Interviewer: The target is the two-component response regulator PhoP from Bacteroidota: MNDNKTILICDDDEGILDMLEMVFEDSPYTVIAEQNSLNVKGIVEKQSPDLVVLDLWMPVLSGDQVLKMIRKNPKTETLPVIIISASREGKKIATNAGATAYISKPFDFEELMTMVNHLMS

The starting minibinder is: SMREALFNYYLEQKDKFPEYVAKALRKFTLRLLEAGTRKELRDYVKAFIQFLKIFNFGENQAIADEMKRQLEEILAAA

Modelled complex:
Amino acid sequence: MNDNKTILICDDDEGILDMLEMVFEDSPYTVIAEQNSLNVKGIVEKQSPDLVVLDLWMPVLSGDQVLKMIRKNPKTETLPVIIISASREGKKIATNAGATAYISKPFDFEELMTMVNHLMS
Amino acid sequence: SMREALFNYYLEQKDKFPEYVAKALRKFTLRLLEAGTRKELRDYVKAFIQFLKIFNFGENQAIADEMKRQLEEILAAA
Repeated sequence: MNDNKTILICDDDEGILDMLEMVFEDSPYTVIAEQNSLNVKGIVEKQSPDLVVLDLWMPVLSGDQVLKMIRKNPKTETLPVIIISASREGKKIATNAGATAYISKPFDFEELMTMVNHLMS
Repeated sequence: SMREALFNYYLEQKDKFPEYVAKALRKFTLRLLEAGTRKELRDYVKAFIQFLKIFNFGENQAIADEMKRQLEEILAAA
């Protein structure tokens, strides 16, 4: 049952956030959209999302830096995290930071939804 | 209107896409028709453009590219 599960999505591109919110609108998941990577740690601590989706390259804190912070905190070290990136080197970076999964851009919409549903089960 | 033209283009092409893709495309095109302000229209156009850029449409990429072209015209006029 996925009716009360929450996805935190962090991407500095407002258009991508708006798009992903629209994509998940018919899903059973609640979406928290965050543009500022500095806010992710606080949201994870206060709202306890069940999955985090991070863009890799963001200003101030990159997705791998945010992921490392999540993995350092014992309360959140096992939280599922998907890294999304256009970078060909992004998979290696995401794996080294402890990503649960990596998706390269552009990606198949079904691939994204299958992965999310799997991680939320 | 340009928004109506895009929705009609979607209707012509929808059967070429997998169901989940066609459903998303329908939602995006309908939101453009429903936009009541310039800000809403611009926001919906930008979101739709991002959808078309971030997802791989495979054999239907030419259709996605044409939708993107029409969206860019709508954005320029808004």

How does it sit on the target?

Designer: It has no reliably predicted placement. All structures and effects on binding here come from computer prediction, not from experiment.

Interviewer: Take a binder mutant with K to I at position 27, I to M at 54 and F to R at 55.

Designer: Predicted affinity falls. These sites lie in helix 2, helix 3 and the following loop, but with placement uncertain, contacts cannot say why. The start remains the parent sequence.

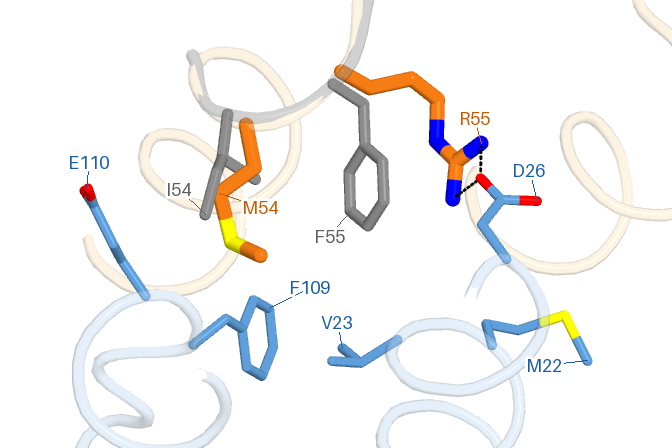
Mutations I to M at 54 and F to R at 55 near target M22, V23, D26 and F109, with the old binder overlaid on the new pose (old side chains gray, new orange, target blue). Here and below, any dashes link polar atoms that lie close in one sampled model; some don't hold up in repeat predictions, and the text doesn't count them.

Interviewer: What about R to I at position 31, in helix 2, with I to V at 54?

Designer: The pair is predicted to impair binding and is dropped. There is still no dependable pose to interpret.

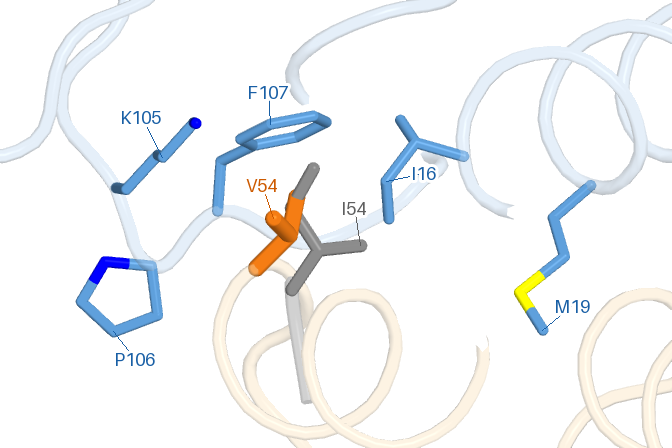
I to V at 54, with target I16, M19 and K105 to F107.

Interviewer: And Y to P at position 20 with A to L at 24?

Designer: Predicted affinity rises sharply, making this the parent sequence. A defined pose appears, with both helix 2 residues against target F109 and L24 also against target V23. Covering those hydrophobic side chains probably helps, though neither mutation can be credited alone.

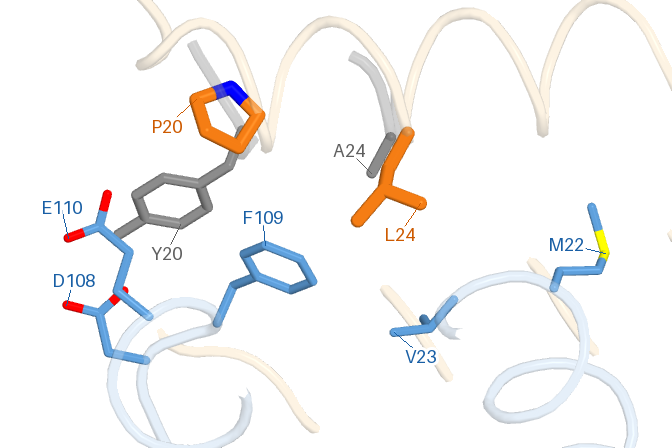
Y to P at 20 and A to L at 24, with target V23, F109 and their neighbours.

Interviewer: F to Y at position 28 with F to W at 51?

Designer: That is predicted to be very harmful, so both phenylalanines stay. In helix 2, position 28 trades packing on target M19 and M22 for hydrogen bonds to D18 and the G15 backbone. In helix 3, position 51 keeps target M19 but loses V23. This greasy patch may suit plain phenyl rings better than larger, more polar ones.

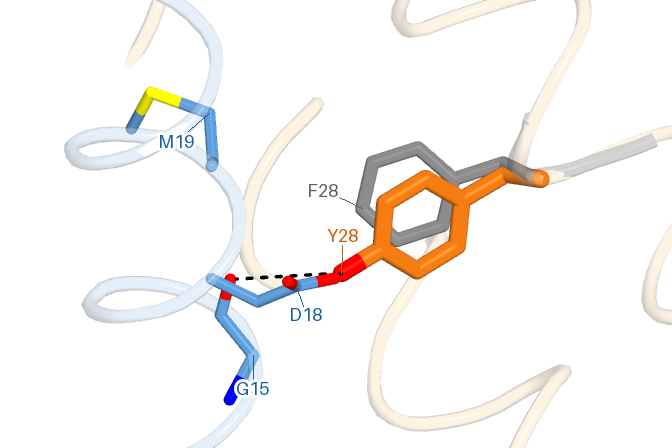
F to Y at 28 near target G15, D18 and M19, with the old binder overlaid on the new pose.

Interviewer: N to K at position 56, in the loop?

Designer: Predicted affinity falls steeply, and the mutant is set aside. Lysine keeps the contact with target P106 and the backbone hydrogen bond to F107, so local contacts explain little. The cost may lie elsewhere, as binder K27, F51 and F55 each lose a contact.

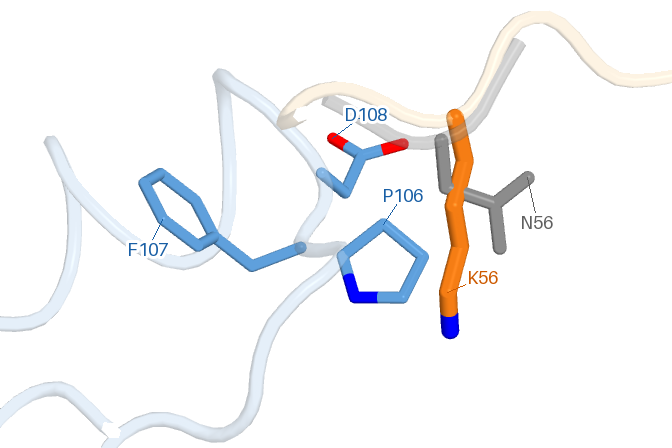
N to K at 56, with target P106, F107 and D108.

Interviewer: R to L at position 31, A to L at 47 and F to K at 55?

Designer: Together they are predicted to impair binding severely, and none is kept. The pose changes: position 55 leaves a hydrophobic cluster including target F107, F109 and L112 for the acidic E25 and D26, while position 31 loses its salt bridge to target E25. Losing the aromatic anchor is one plausible cause.

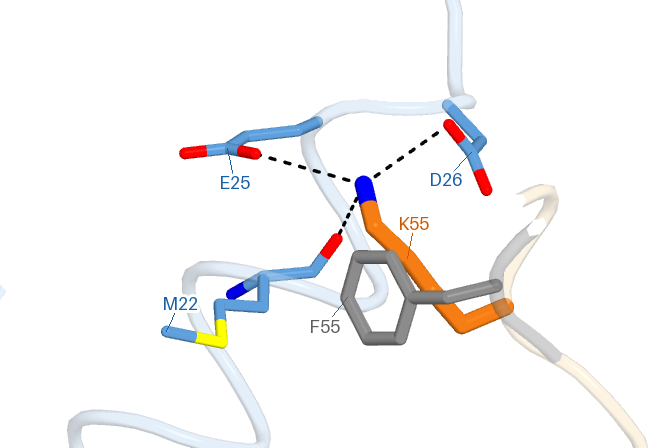
F to K at 55 near target M22, E25 and D26, with the old binder overlaid on the new pose.

Interviewer: D to K at position 43, in helix 3?

Designer: This is predicted to be helpful and joins the parent sequence. Aspartate only grazes target D18, whereas lysine rests against it, probably replacing charge repulsion with attraction.

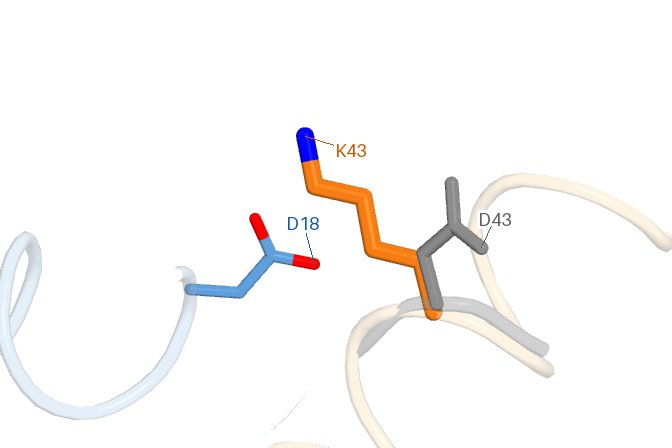
D to K at 43, with target D18.

Interviewer: Q to N at position 50, on the same helix?

Designer: Predicted affinity falls, so glutamine stays. Asparagine still meets target G15, I16 and M19 but loses the hydrogen bond to D13, presumably because it is one carbon shorter.

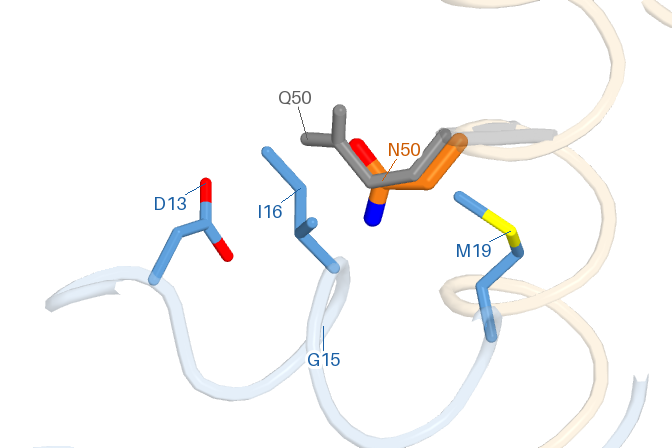
Q to N at 50, with target D13, G15, I16 and M19.

Interviewer: K to I at position 27 by itself?

Designer: It is predicted to be harmful and is dropped. Lysine forms salt bridges with target E25 and D26 and a hydrogen bond to the M22 backbone. Isoleucine's side chain can do neither and hardly reaches this acidic edge.

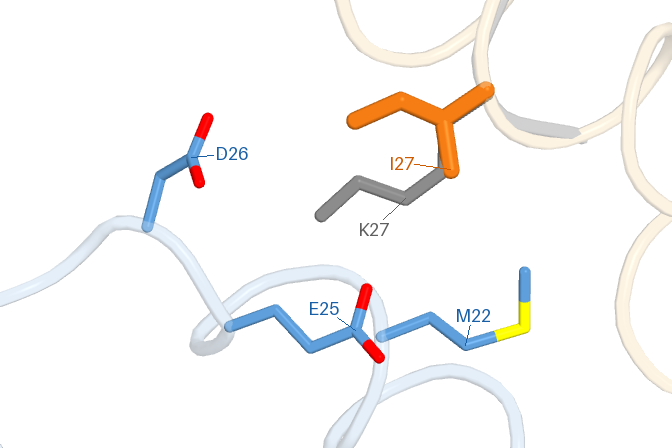
K to I at 27, with target M22, E25 and D26.

Interviewer: K to I at position 53, in helix 3?

Designer: That one is predicted to be harmless, with no clear gain, so the parent sequence stands. Either residue merely brushes target P106.

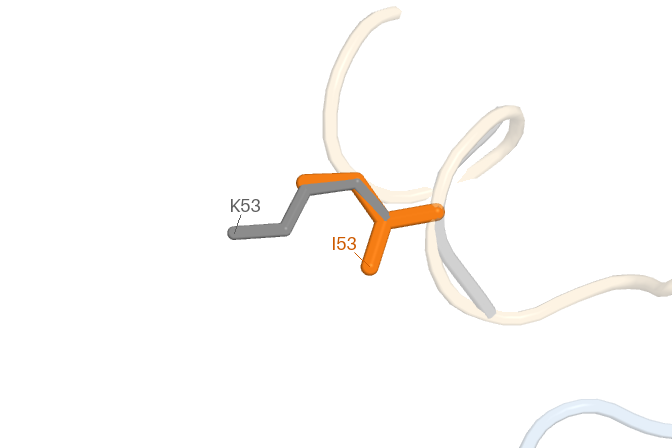
K to I at 53, with no target residue close enough to draw.

Interviewer: L to E at position 24, N to K at 56 and L to A at 71?

Designer: The combination is predicted to improve binding, and all three carry forward. Position 24 keeps target F109 but releases V23, position 56 keeps its contacts, and position 71, in helix 4, has no steady ones. Binder F28 gains target V23 and binder F51 gains target F109, so the aromatics may seat better. Since K56 alone is predicted to be very harmful in an earlier parent sequence, context seems to matter.

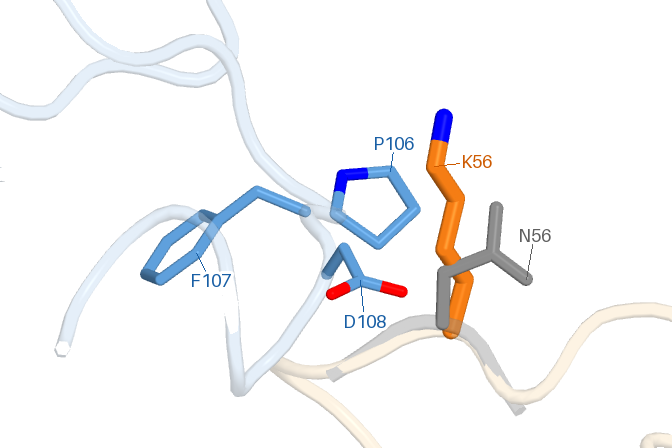
N to K at 56, with target P106, F107 and D108.

Interviewer: E to Y at position 24 with I to W at 54?

Designer: Predicted affinity falls, and neither is kept. Tyrosine adds target V23 and tryptophan adds target I16, L20 and I84, yet binder P20 and V21 lose target F109. The added bulk may displace that end of helix 2.

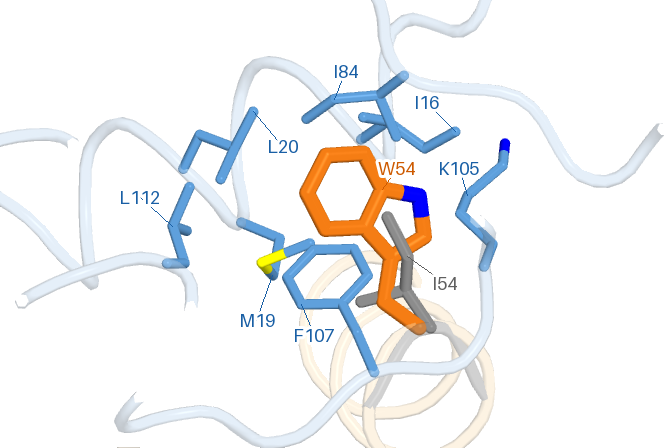
I to W at 54, with target residues including I16, L20, I84 and F107.

Interviewer: A to I at position 47, in helix 3?

Designer: The mutation is predicted to impair binding, so alanine stays. Isoleucine touches target M22 as well as D18 and M19, but binder F28 loses target M19 and V23, and binder K43 loses target D18. That suggests crowding.

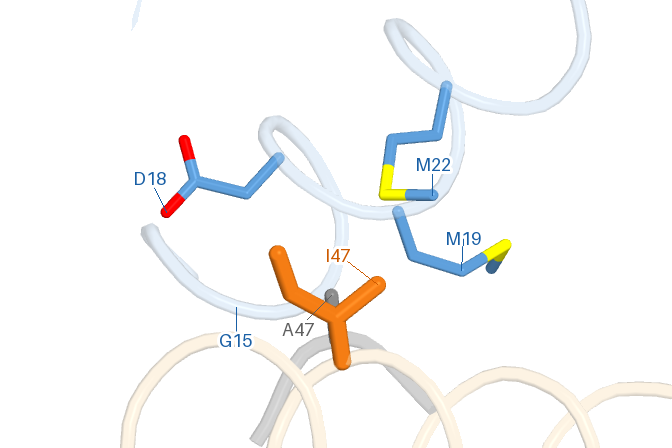
A to I at 47, with target G15, D18, M19 and M22.

Interviewer: I to V at position 54 alone?

Designer: Predicted affinity is about level, and isoleucine remains. Valine swaps target K105 for I16 while keeping M19 and the backbone hydrogen bond to F107, so either branched side chain seems to fit.

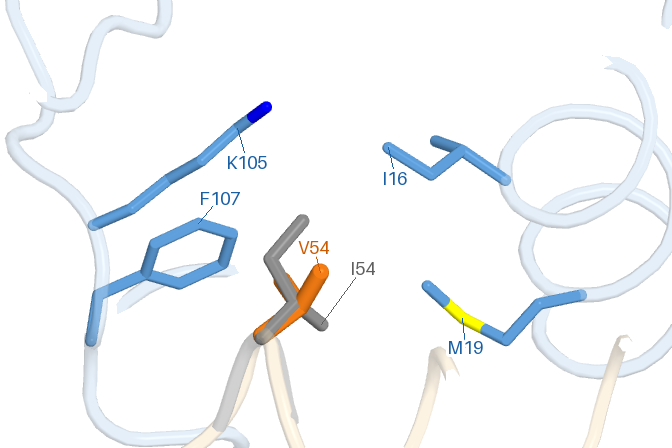
I to V at 54, with target I16, M19, K105 and F107.

Interviewer: A to K at position 47, I to M at 54 and F to Y at 55?

Designer: This mutant is predicted to be very harmful and is discarded. All three original residues touch target M19, and after the change the binder cannot be placed reliably. Added charge and polarity may suit that surface poorly, but the effects cannot be separated.

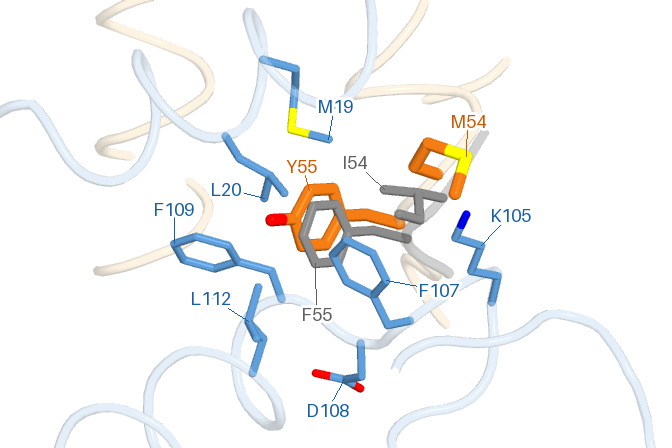
F to Y at 55 and I to M at 54, with target residues including M19, F107, F109 and L112.

Interviewer: R to A at position 31 with Q to Y at 50?

Designer: Predicted affinity falls, leaving the parent sequence unchanged. Tyrosine preserves the hydrogen bond to target D13, while alanine loses the salt bridge to target E25 and most contact with M22. That loss may be responsible, though neither mutation is isolated.

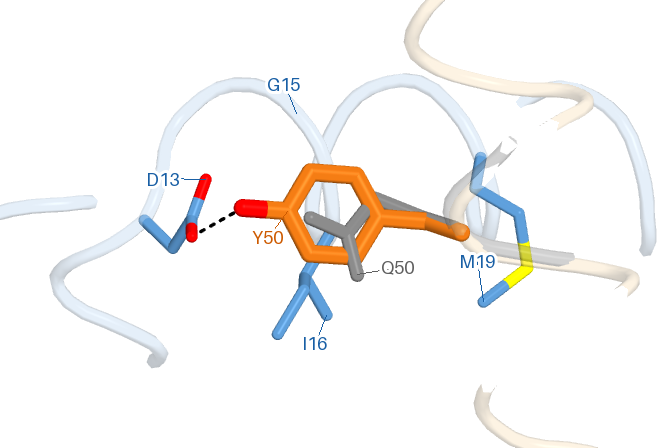
Q to Y at 50, with target D13, G15, I16 and M19.

Interviewer: Which design comes out best?

Designer: The one carrying P20, E24, K43, K56 and A71, with a confidently modelled interface and predicted binding far better than the start: SMREALFNYYLEQKDKFPEPVAKELRKFTLRLLEAGTRKELRKYVKAFIQFLKIFKFGENQAIADEMKRQAEEILAAA

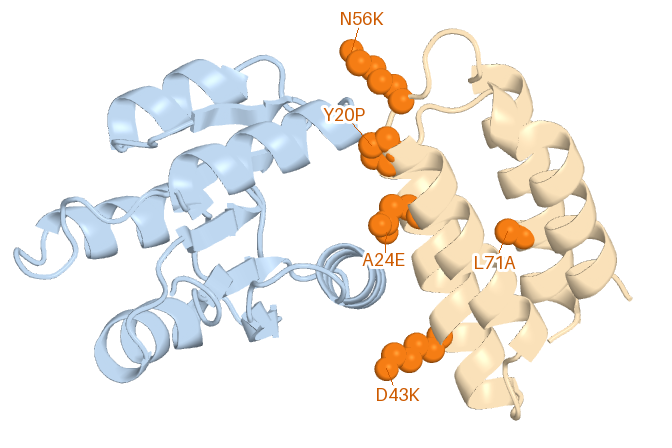
The final complex, with the target pale blue, the binder pale orange and side chains differing from the start as orange spheres.

Interviewer: So what does this target want from a binder?

Designer: The predictions favor a hydrophobic centre, with binder F28, F51 and F55 covering target M19, M22, V23, F107 and F109, a small residue at position 47, and isoleucine or valine at 54. Binder P20, V21 and E24 flank target F109, while the backbone at positions 54 and 56 hydrogen-bonds to target F107.

Around that centre, they favor positive side chains at 27, 31 and 43, facing target D26, E25 and D18, and a polar one at 50 long enough to reach target D13. They disfavor removing those charges, crowding position 47, or making the central aromatics more polar, even when a mutant gains new contacts.